The target was a DUF4279 domain-containing protein from an unclassified Pedobacter. Its site combined strands, carrying both hydrophobic and acidic side chains, with neighboring loops.

Target sequence: MIEKQNEFGCTLIIDTEEENPRIVTDLTGILSSECLIKGENKVKFKSKDAIPGQFNLYNLWILKVDNRQFPKGYLNSSIELMLDLLDDKKDEMLGVLKRFPKNHLVCHGYFYEVNPYFLFDKKLIERLNYYHIDVEFDIYCLPSIGDLG

Starting nanobody: QVQLQESGGGLVQAGGSLRLSCTVSGRPLGFGVMGWFRQAAGKGREFVAAMGRIFGRTYHTDSVKGRFTISKDSAKNTMYLQMNSLKPEDTAVYYCAHSDNYWLTVNEDDYPNWGQGTQVTVSS

Structure prediction before any mutation:
Amino acid sequence: MIEKQNEFGCTLIIDTEEENPRIVTDLTGILSSECLIKGENKVKFKSKDAIPGQFNLYNLWILKVDNRQFPKGYLNSSIELMLDLLDDKKDEMLGVLKRFPKNHLVCHGYFYEVNPYFLFDKKLIERLNYYHIDVEFDIYCLPSIGDLG
Amino acid sequence: QVQLQESGGGLVQAGGSLRLSCTVSGRPLGFGVMGWFRQAAGKGREFVAAMGRIFGRTYHTDSVKGRFTISKDSAKNTMYLQMNSLKPEDTAVYYCAHSDNYWLTVNEDDYPNWGQGTQVTVSS
């Protein structure tokens, strides 16, 4: 009986410094998954009152892709899907990444009973190089539940 | 299941120093956000300091800035809080916490994983 499925994807994070993170969408037309507004207080769910000491430290534009957006694939597939999203407006996105150098692409994965497969062929490397972006991997290989022997 | 274990708490006179440690175990963790919170008797839990890997490296709340320093030893999978110039107001149970977020946050609700806490008592 197998309940666990591999979970993987990647997240592009751009710190827009003192600018509202909406500027990334305004310049590129790419909708974020999430924006955080620096200094905005977290509010109580029902009353909308601010929760003291709970606020955002940064202006962040966050775009996420994961394996729910493709029925099969490898970790590379999430990177390629992210790049496909960026490439539609690649000149504008390159301009954004140069303007906001505090940016990060994190590729995550939880793999059960199997090792992850990676292939960084020349074409993928060239696509990443266009954006001058670091890629970080946050990968865990986990045992199946109940595997004791 | 992520497990966090604090150590290094104790009794110290005002003006003294302590170094807290938080060791992560149970499964490997990436470079998420690690934080320190504290709770004085009869009060809510408050943010002290955090570190992450992508922005700002560290952030300290104003009341401890300049006195406390958060740091990390990745080889030991351990986070530290160096506490200098301790005051009676620093008396609290100190908790370490971990978040899967890749950006720093002061919001305790963003930390699903918590240690059991270690008591720090600063006498006058």
């Amino acid at each position: 009986m197998i309940e666990k499925q591999n979970e993987f994807g990647c997240t592009l994070i751009i710190d827009t410094e003192e600018e509202n993170p909406r500027i990334v969408t305004d310049l590129t037309g790419i909708l974020s998954s999430e924006c955080l507004i620096k200094g905005e207080n977290k509010v109580k769910f029902k009353s909308k009152d601010a929760i003291p000491g709970q606020f955002n430290l940064y202006n962040l534009w966050i775009l996420k892709v994961d394996n729910r957006q493709f029925p099969k694939g490898y970790l590379n597939s999430s990177i390629e899907l992210m790049l496909d999203l960026l490439d539609d407006k690649k000149d504008e996105m390159l301009g954004v990444l140069k303007r906001f150098p505090k940016n990060h692409l994190v590729c995550h994965g939880y793999f059960y009973e199997v090792n992850p497969y990676f292939l960084f062929d020349k074409k993928l490397i060239e696509r990443l190089n266009y954006y001058h972006i670091d890629v970080e991997f946050d990968i865990y290989c986990l045992p199946s539940i109940g595997d004791l022997g | 299941q992520v497990q966090l274990q604090e150590s290094g708490g104790g009794l110290v006179q005002a003006g003294g120093s302590l170094r807290l440690s938080c060791t992560v175990s149970g499964r490997p963790l990436g470079f998420g956000v690690m934080g320190w919170f504290r709770q004085a008797a009869g009060k809510g839990r408050e943010f002290v300091a955090a570190m992450g890997r992508i922005f700002g490296r560290t952030y300290h709340t104003d009341s401890v800035k300049g006195r406390f320093t958060i740091s990390k030893d990745s080889a030991k999978n351990t986070m530290y809080l160096q506490m200098n110039s301790l005051k009676p107001e620093d008396t609290a149970v100190y908790y370490c916490a971990h978040s899967d977020n890749y950006w720093l946050t002061v919001n305790e609700d963003d930390y699903p994983n918590w240690g059991q806490g270690t008591q720090v008592t600063v006498s006058s």

All structures and outcomes here are a model's predictions, unverified by experiment. Numbering is sequential rather than by an antibody scheme, and residues are the binder's unless marked as the target's.

Initially, CDR3 placed Trp103 against target Ile13, Leu36, Leu60 and Ile62, while Tyr102 touched target Val106 and hydrogen-bonded to target Asp138. In CDR2, Arg53 paired with target Glu136 and Asp138.

The first round tried Pro28→Leu in CDR1 with Glu108→Thr in CDR3, which left predicted binding about the same. Leucine lost proline's contact with target Tyr140, and residue 108 only grazed target Gln54 either way. Neither original side chain seemed essential, and the starting design stayed.

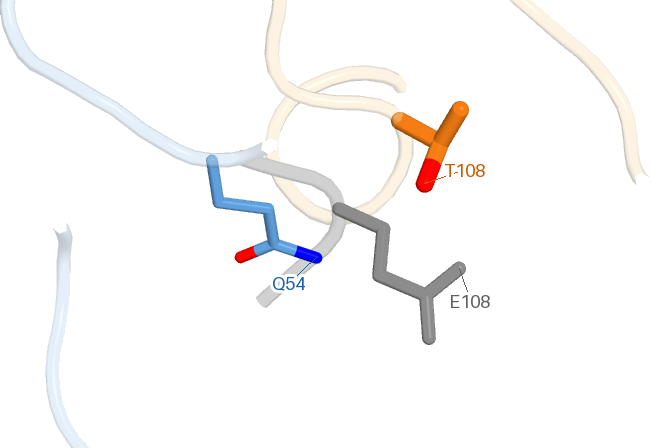
Glu108→Thr beside target Gln54, with the old side chain gray, the new one orange and target residues blue. The close-ups each come from a single predicted structure, whose polar contacts are dashed; only those that persist from model to model count as bonds in the text.

With Val33→Thr and Asp109→Ala, predicted affinity roughly matched the starting design, so neither was kept. Residue 33 in CDR1 had no stable target contact before or after, and residue 109 in CDR3 merely brushed target Gln54, probably leaving little to gain or lose.

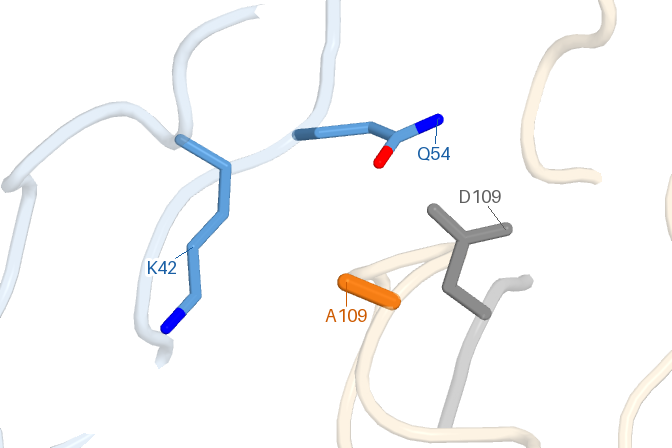
Asp109→Ala near target Lys42 and Gln54.

When Tyr102→Lys and Asn107→Met were made, binding was expected to be far poorer. The variant could not be placed reliably. Lysine lacks tyrosine's ring, and methionine cannot reproduce asparagine's hydrogen bond to the backbone of target Phe55, so either CDR3 edit could have been responsible.

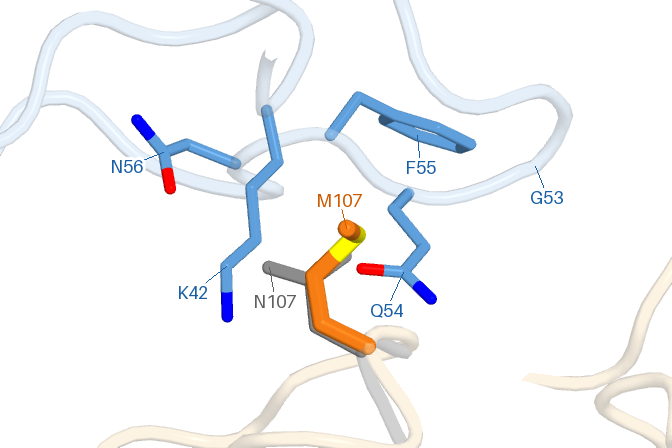
Asn107→Met, overlaid on the earlier pose, near target Gln54, Phe55 and Asn56.

Next came Tyr102→Asn with Asp109→Glu, which greatly worsened predicted binding. Again no dependable pose emerged. Since the peripheral residue 109 kept its charge, losing tyrosine's bulk and reach seemed the likelier cause, though it was not isolated.

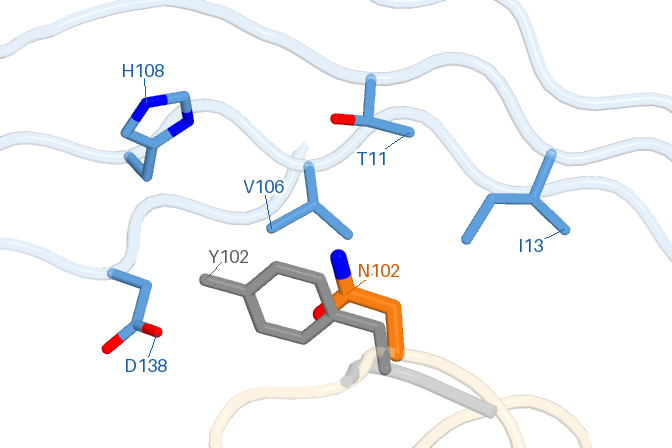
Tyr102→Asn near target Ile13, Val106 and Asp138.

For Phe55→Arg in CDR2 with Leu104→Val in CDR3, computed affinity decreased. Phenylalanine had rested against target Asp15 and Lys102, whereas arginine formed a salt bridge with target Asp134. Residue 104 switched from target Tyr58 to Leu57, and Ile54 left target Ile13. The new charge pair apparently could not offset the altered packing.

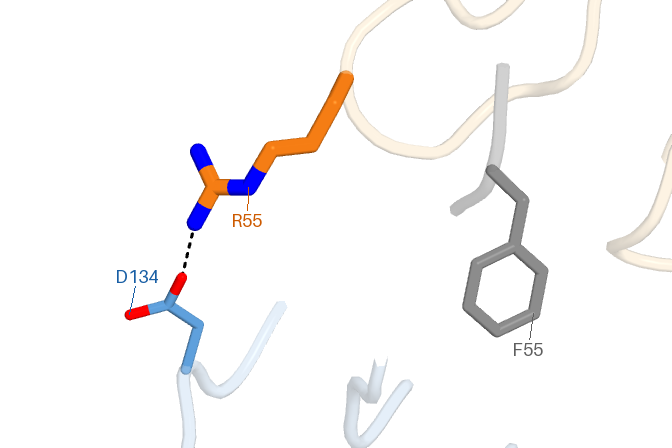
Phe55→Arg near target Asp134, with the old binder overlaid on the new pose.

Once Tyr102→Phe and Val106→Ile were introduced, binding was predicted to be poorer. Phenylalanine lay against target Ile13 and Val106 but had no hydroxyl for target Asp138. Isoleucine preserved valine's contacts with target Phe55 and Leu57, making the missing hydrogen bond the more plausible explanation.

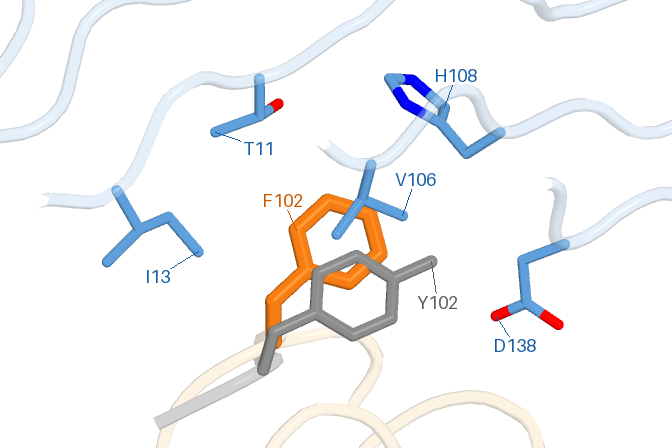
Tyr102→Phe among target Ile13, Val106 and Asp138.

Another round paired Tyr59→Arg with Tyr102→Phe, which made modelled binding far worse. No reliable pose was found. Tyr59 in CDR2 had leaned on target Leu57, and putting a charge beside that hydrophobic residue may have compounded the loss of the Tyr102 hydroxyl.

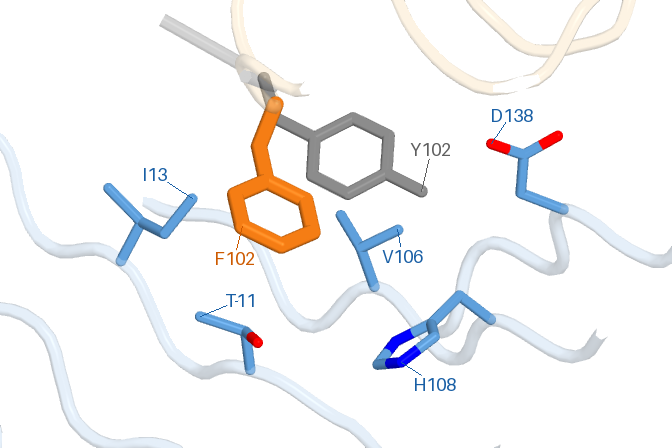
Tyr102→Phe with target Val106, His108 and Asp138.

With Gly32→Tyr in CDR1 and Glu108→Leu, predicted affinity increased, and this became the best design so far. The new side chains only skimmed target Tyr140 and Gln54, respectively, which hardly explained the gain. Elsewhere, Arg27 gained a salt bridge to target Asp138, Phe55 reached target His104 and Leu104 reached target Leu57, while Pro28, Arg53 and Ile54 lost some packing. The benefit may have been indirect, and both edits were carried forward.

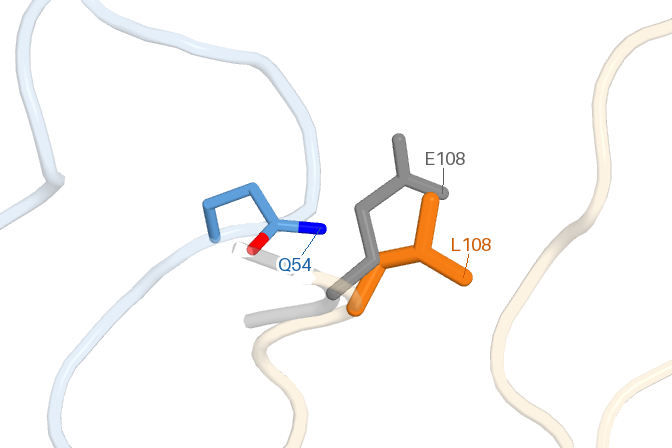
Glu108→Leu beside target Gln54.

When Pro28→Ser and Val33→Thr were added, binding was expected to be comparable, and neither was retained. Ser28 gained a backbone hydrogen bond with target Tyr140, while residue 33 still made no lasting contact. Arg27 and Arg53 lost their salt bridges to target Asp138, so gains and losses perhaps cancelled.

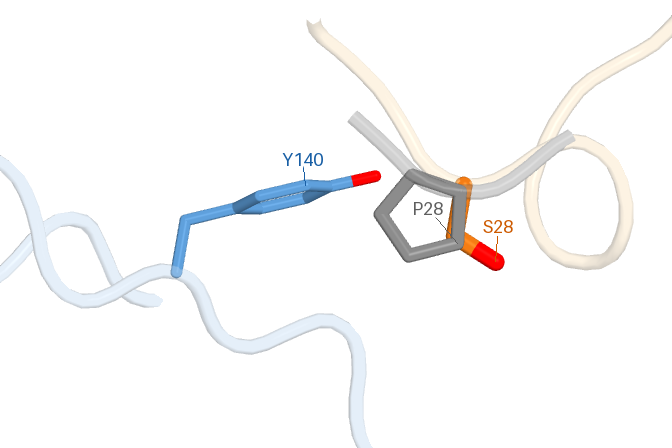
Pro28→Ser near target Tyr140, with the old binder overlaid on the new pose.

Then came Phe55→Leu alone, which weakened predicted binding. The ring had pressed against target Lys102 and His104, but leucine scarcely reached that histidine, and neighboring Ile54 lost it too. Hydrophobicity alone seemed insufficient here without phenylalanine's broad, flat surface.

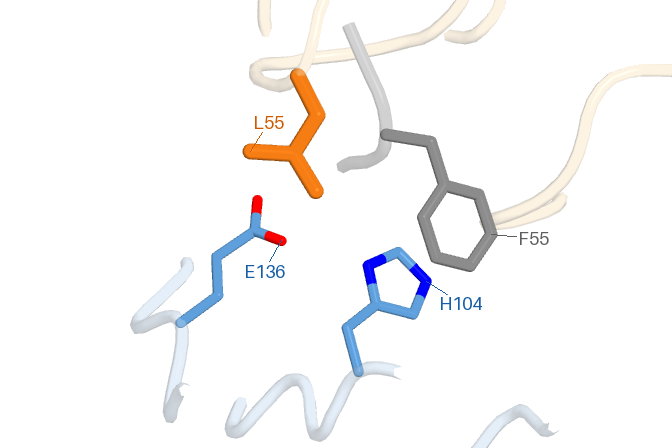
Phe55→Leu near target His104 and Glu136, with the old binder overlaid on the new pose.

For Arg27→Tyr with Phe55→Lys, computed affinity fell below the best design so far. In CDR1, tyrosine still touched target Tyr140 but gave up arginine's hydrogen bond to it and the salt bridge to target Asp138. Lys55 found no steady partner, plausibly because a flexible cation suited the patch around target Lys102 poorly. Either loss could have mattered.

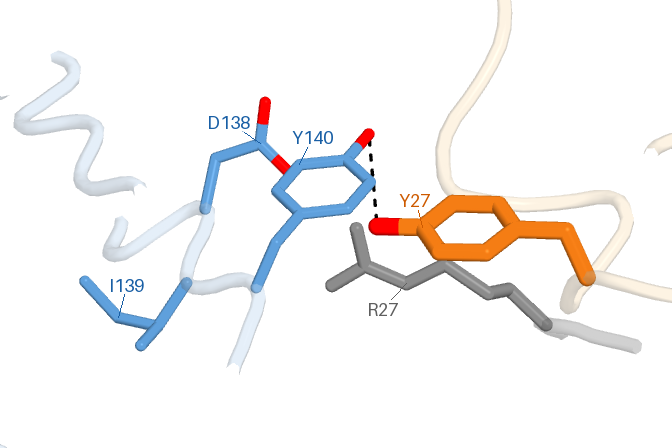
Arg27→Tyr beside target Asp138 and Tyr140.

When Tyr32→Arg was made alone, binding was predicted to be better, and the edit was kept. Where tyrosine had only grazed target Tyr140, arginine hydrogen-bonded to target Tyr110 and formed a salt bridge with target Asp138. It replaced Arg27 and Arg53 as that acid's partner, while Arg27, Pro28 and Phe31 gained packing. A long, positive side chain here apparently seated CDR1 better.

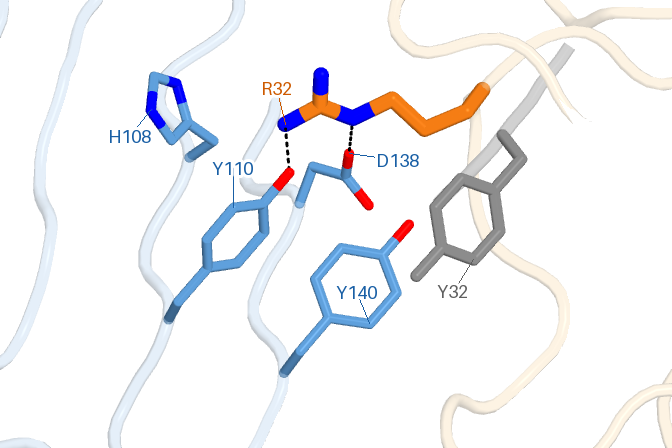
Tyr32→Arg near target Tyr110, Asp138 and Tyr140, with the old binder overlaid on the new pose.

The next round combined Asn101→Arg and Asp110→Thr in CDR3, which improved predicted binding, and both were carried forward. Asparagine had lacked a stable contact, whereas arginine reached target Glu34, albeit near the like charge of target Lys64. Threonine surrendered aspartate's salt bridge to target Lys42, and Leu108 settled against target Gln54. The new contacts may have outweighed those costs, but neither edit was tested alone.

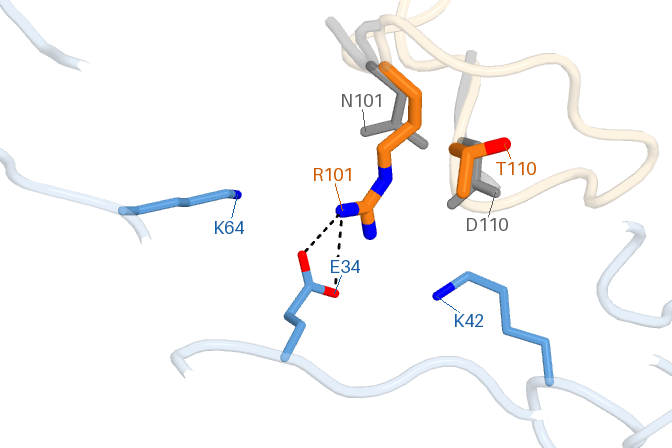
Asn101→Arg and Asp110→Thr with target Glu34, Lys42 and Lys64.

With Phe31→Gln and Arg32→Ser, modelled affinity roughly matched the best design so far, which stayed unchanged. Residue 31 kept contact with target Asp138 but lost target Phe137, and serine made neither of arginine's polar links. New salt bridges, from Arg27 to target Glu7 and Arg53 to target Glu136, may have compensated.

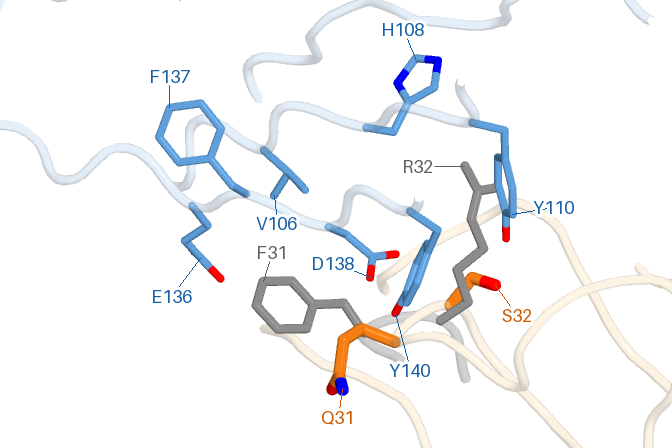
Phe31→Gln and Arg32→Ser near target Tyr110, Phe137 and Asp138.

Once Phe55→Tyr and Tyr102→Arg were introduced, binding was expected to be far poorer. By now Phe55 had nestled among target Ile13, Asp15, Tyr58, Leu60 and His104, and tyrosine retained only the histidine. Arg102 formed a salt bridge with target Asp138, but both it and Trp103 lost target Ile13, and Arg101 lost target Glu34. Charge pairing seemed a poor substitute for the central packing.

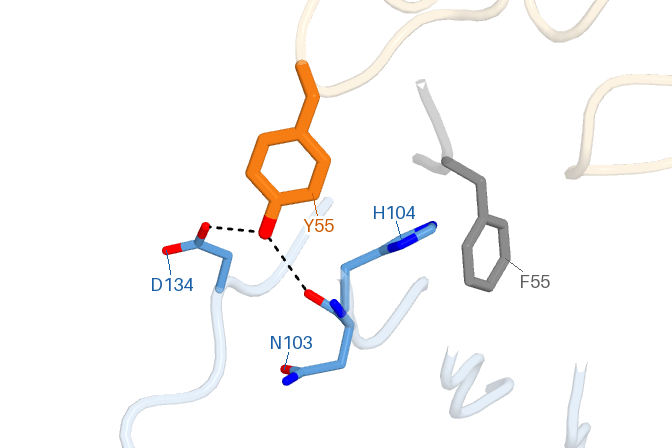
Phe55→Tyr near target His104 and Asp134, with the old binder overlaid on the new pose.

Next were Pro28→Ser and Asp109→Ala, which left predicted binding about level and were not kept. Serine loosened the contact with target Tyr140, alanine lost a faint touch on target Lys42, and Arg27 let go of target Tyr110. These contacts appeared dispensable.

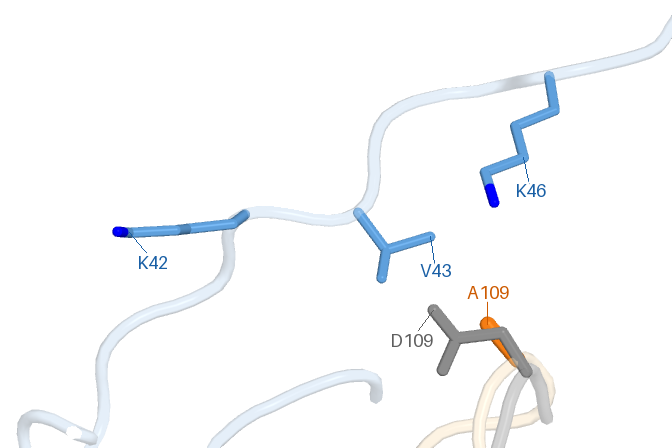
Asp109→Ala near target Lys42, Val43 and Lys46.

For Val106→Ile alone, computed affinity was about unchanged, so valine stayed. Both residues touched target Phe55 and Leu57 and made a backbone hydrogen bond with target Gln54, although the pose shifted. This tolerance suggested that Tyr102→Phe had caused the earlier decline when the two were paired.

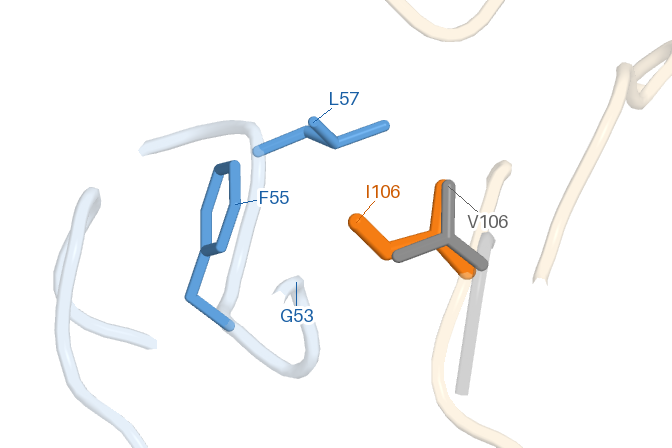
Val106→Ile beside target Gly53, Phe55 and Leu57.

When Arg32→Tyr and Tyr59→Leu were made, binding was predicted to be far poorer. There was no trustworthy pose to inspect. Reverting residue 32 undid an earlier gain, and leucine may have covered target Leu57 less well than an aromatic ring, but their shares could not be separated.

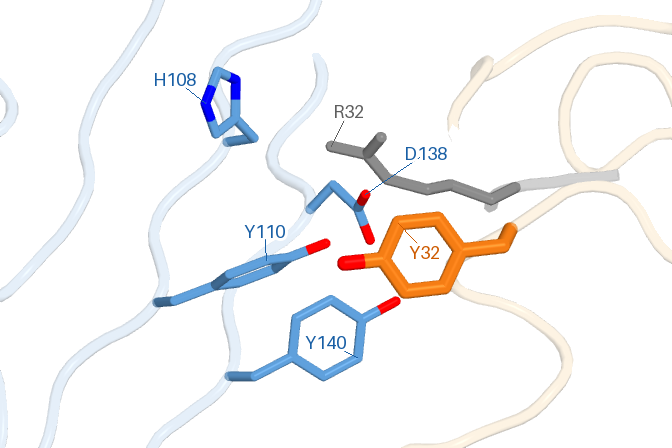
Arg32→Tyr, overlaid on the earlier pose, near target Tyr110 and Asp138.

The overall best design carried Gly32→Arg, Asn101→Arg, Glu108→Leu and Asp110→Thr. It was predicted to bind far better than the start, with a confidently modelled interface.

Final sequence: QVQLQESGGGLVQAGGSLRLSCTVSGRPLGFRVMGWFRQAAGKGREFVAAMGRIFGRTYHTDSVKGRFTISKDSAKNTMYLQMNSLKPEDTAVYYCAHSDRYWLTVNLDTYPNWGQGTQVTVSS

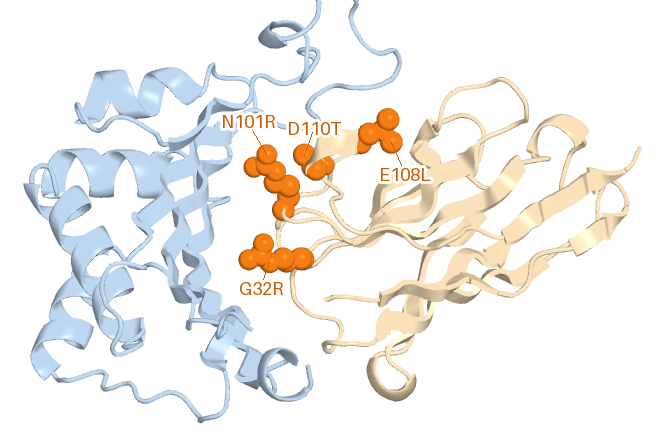
The final complex, with the target pale blue, the binder pale orange and side chains that differ from the start as orange spheres.

The predictions favored an aromatic center around target Ile13: phenylalanine at binder position 55, tyrosine at 102 with its hydroxyl on target Asp138, and Trp103, which was never varied. Beside it, Tyr59 and either valine or isoleucine at 106 covered target Leu57, while Asn107 hydrogen-bonded to the same target loop.

Around that center, they favored arginines reaching target acids, most clearly at 32 toward target Asp138, although serine was tolerated there alongside Gln31. Arg101 toward target Glu34, Leu108 and Thr110 were supported only within paired edits, and positions 28, 33 and 109 looked permissive. The edits to avoid were replacements of Phe55, Tyr102 and, less certainly, Tyr59: every variant containing one was predicted to bind worse, even when it offered a new salt bridge.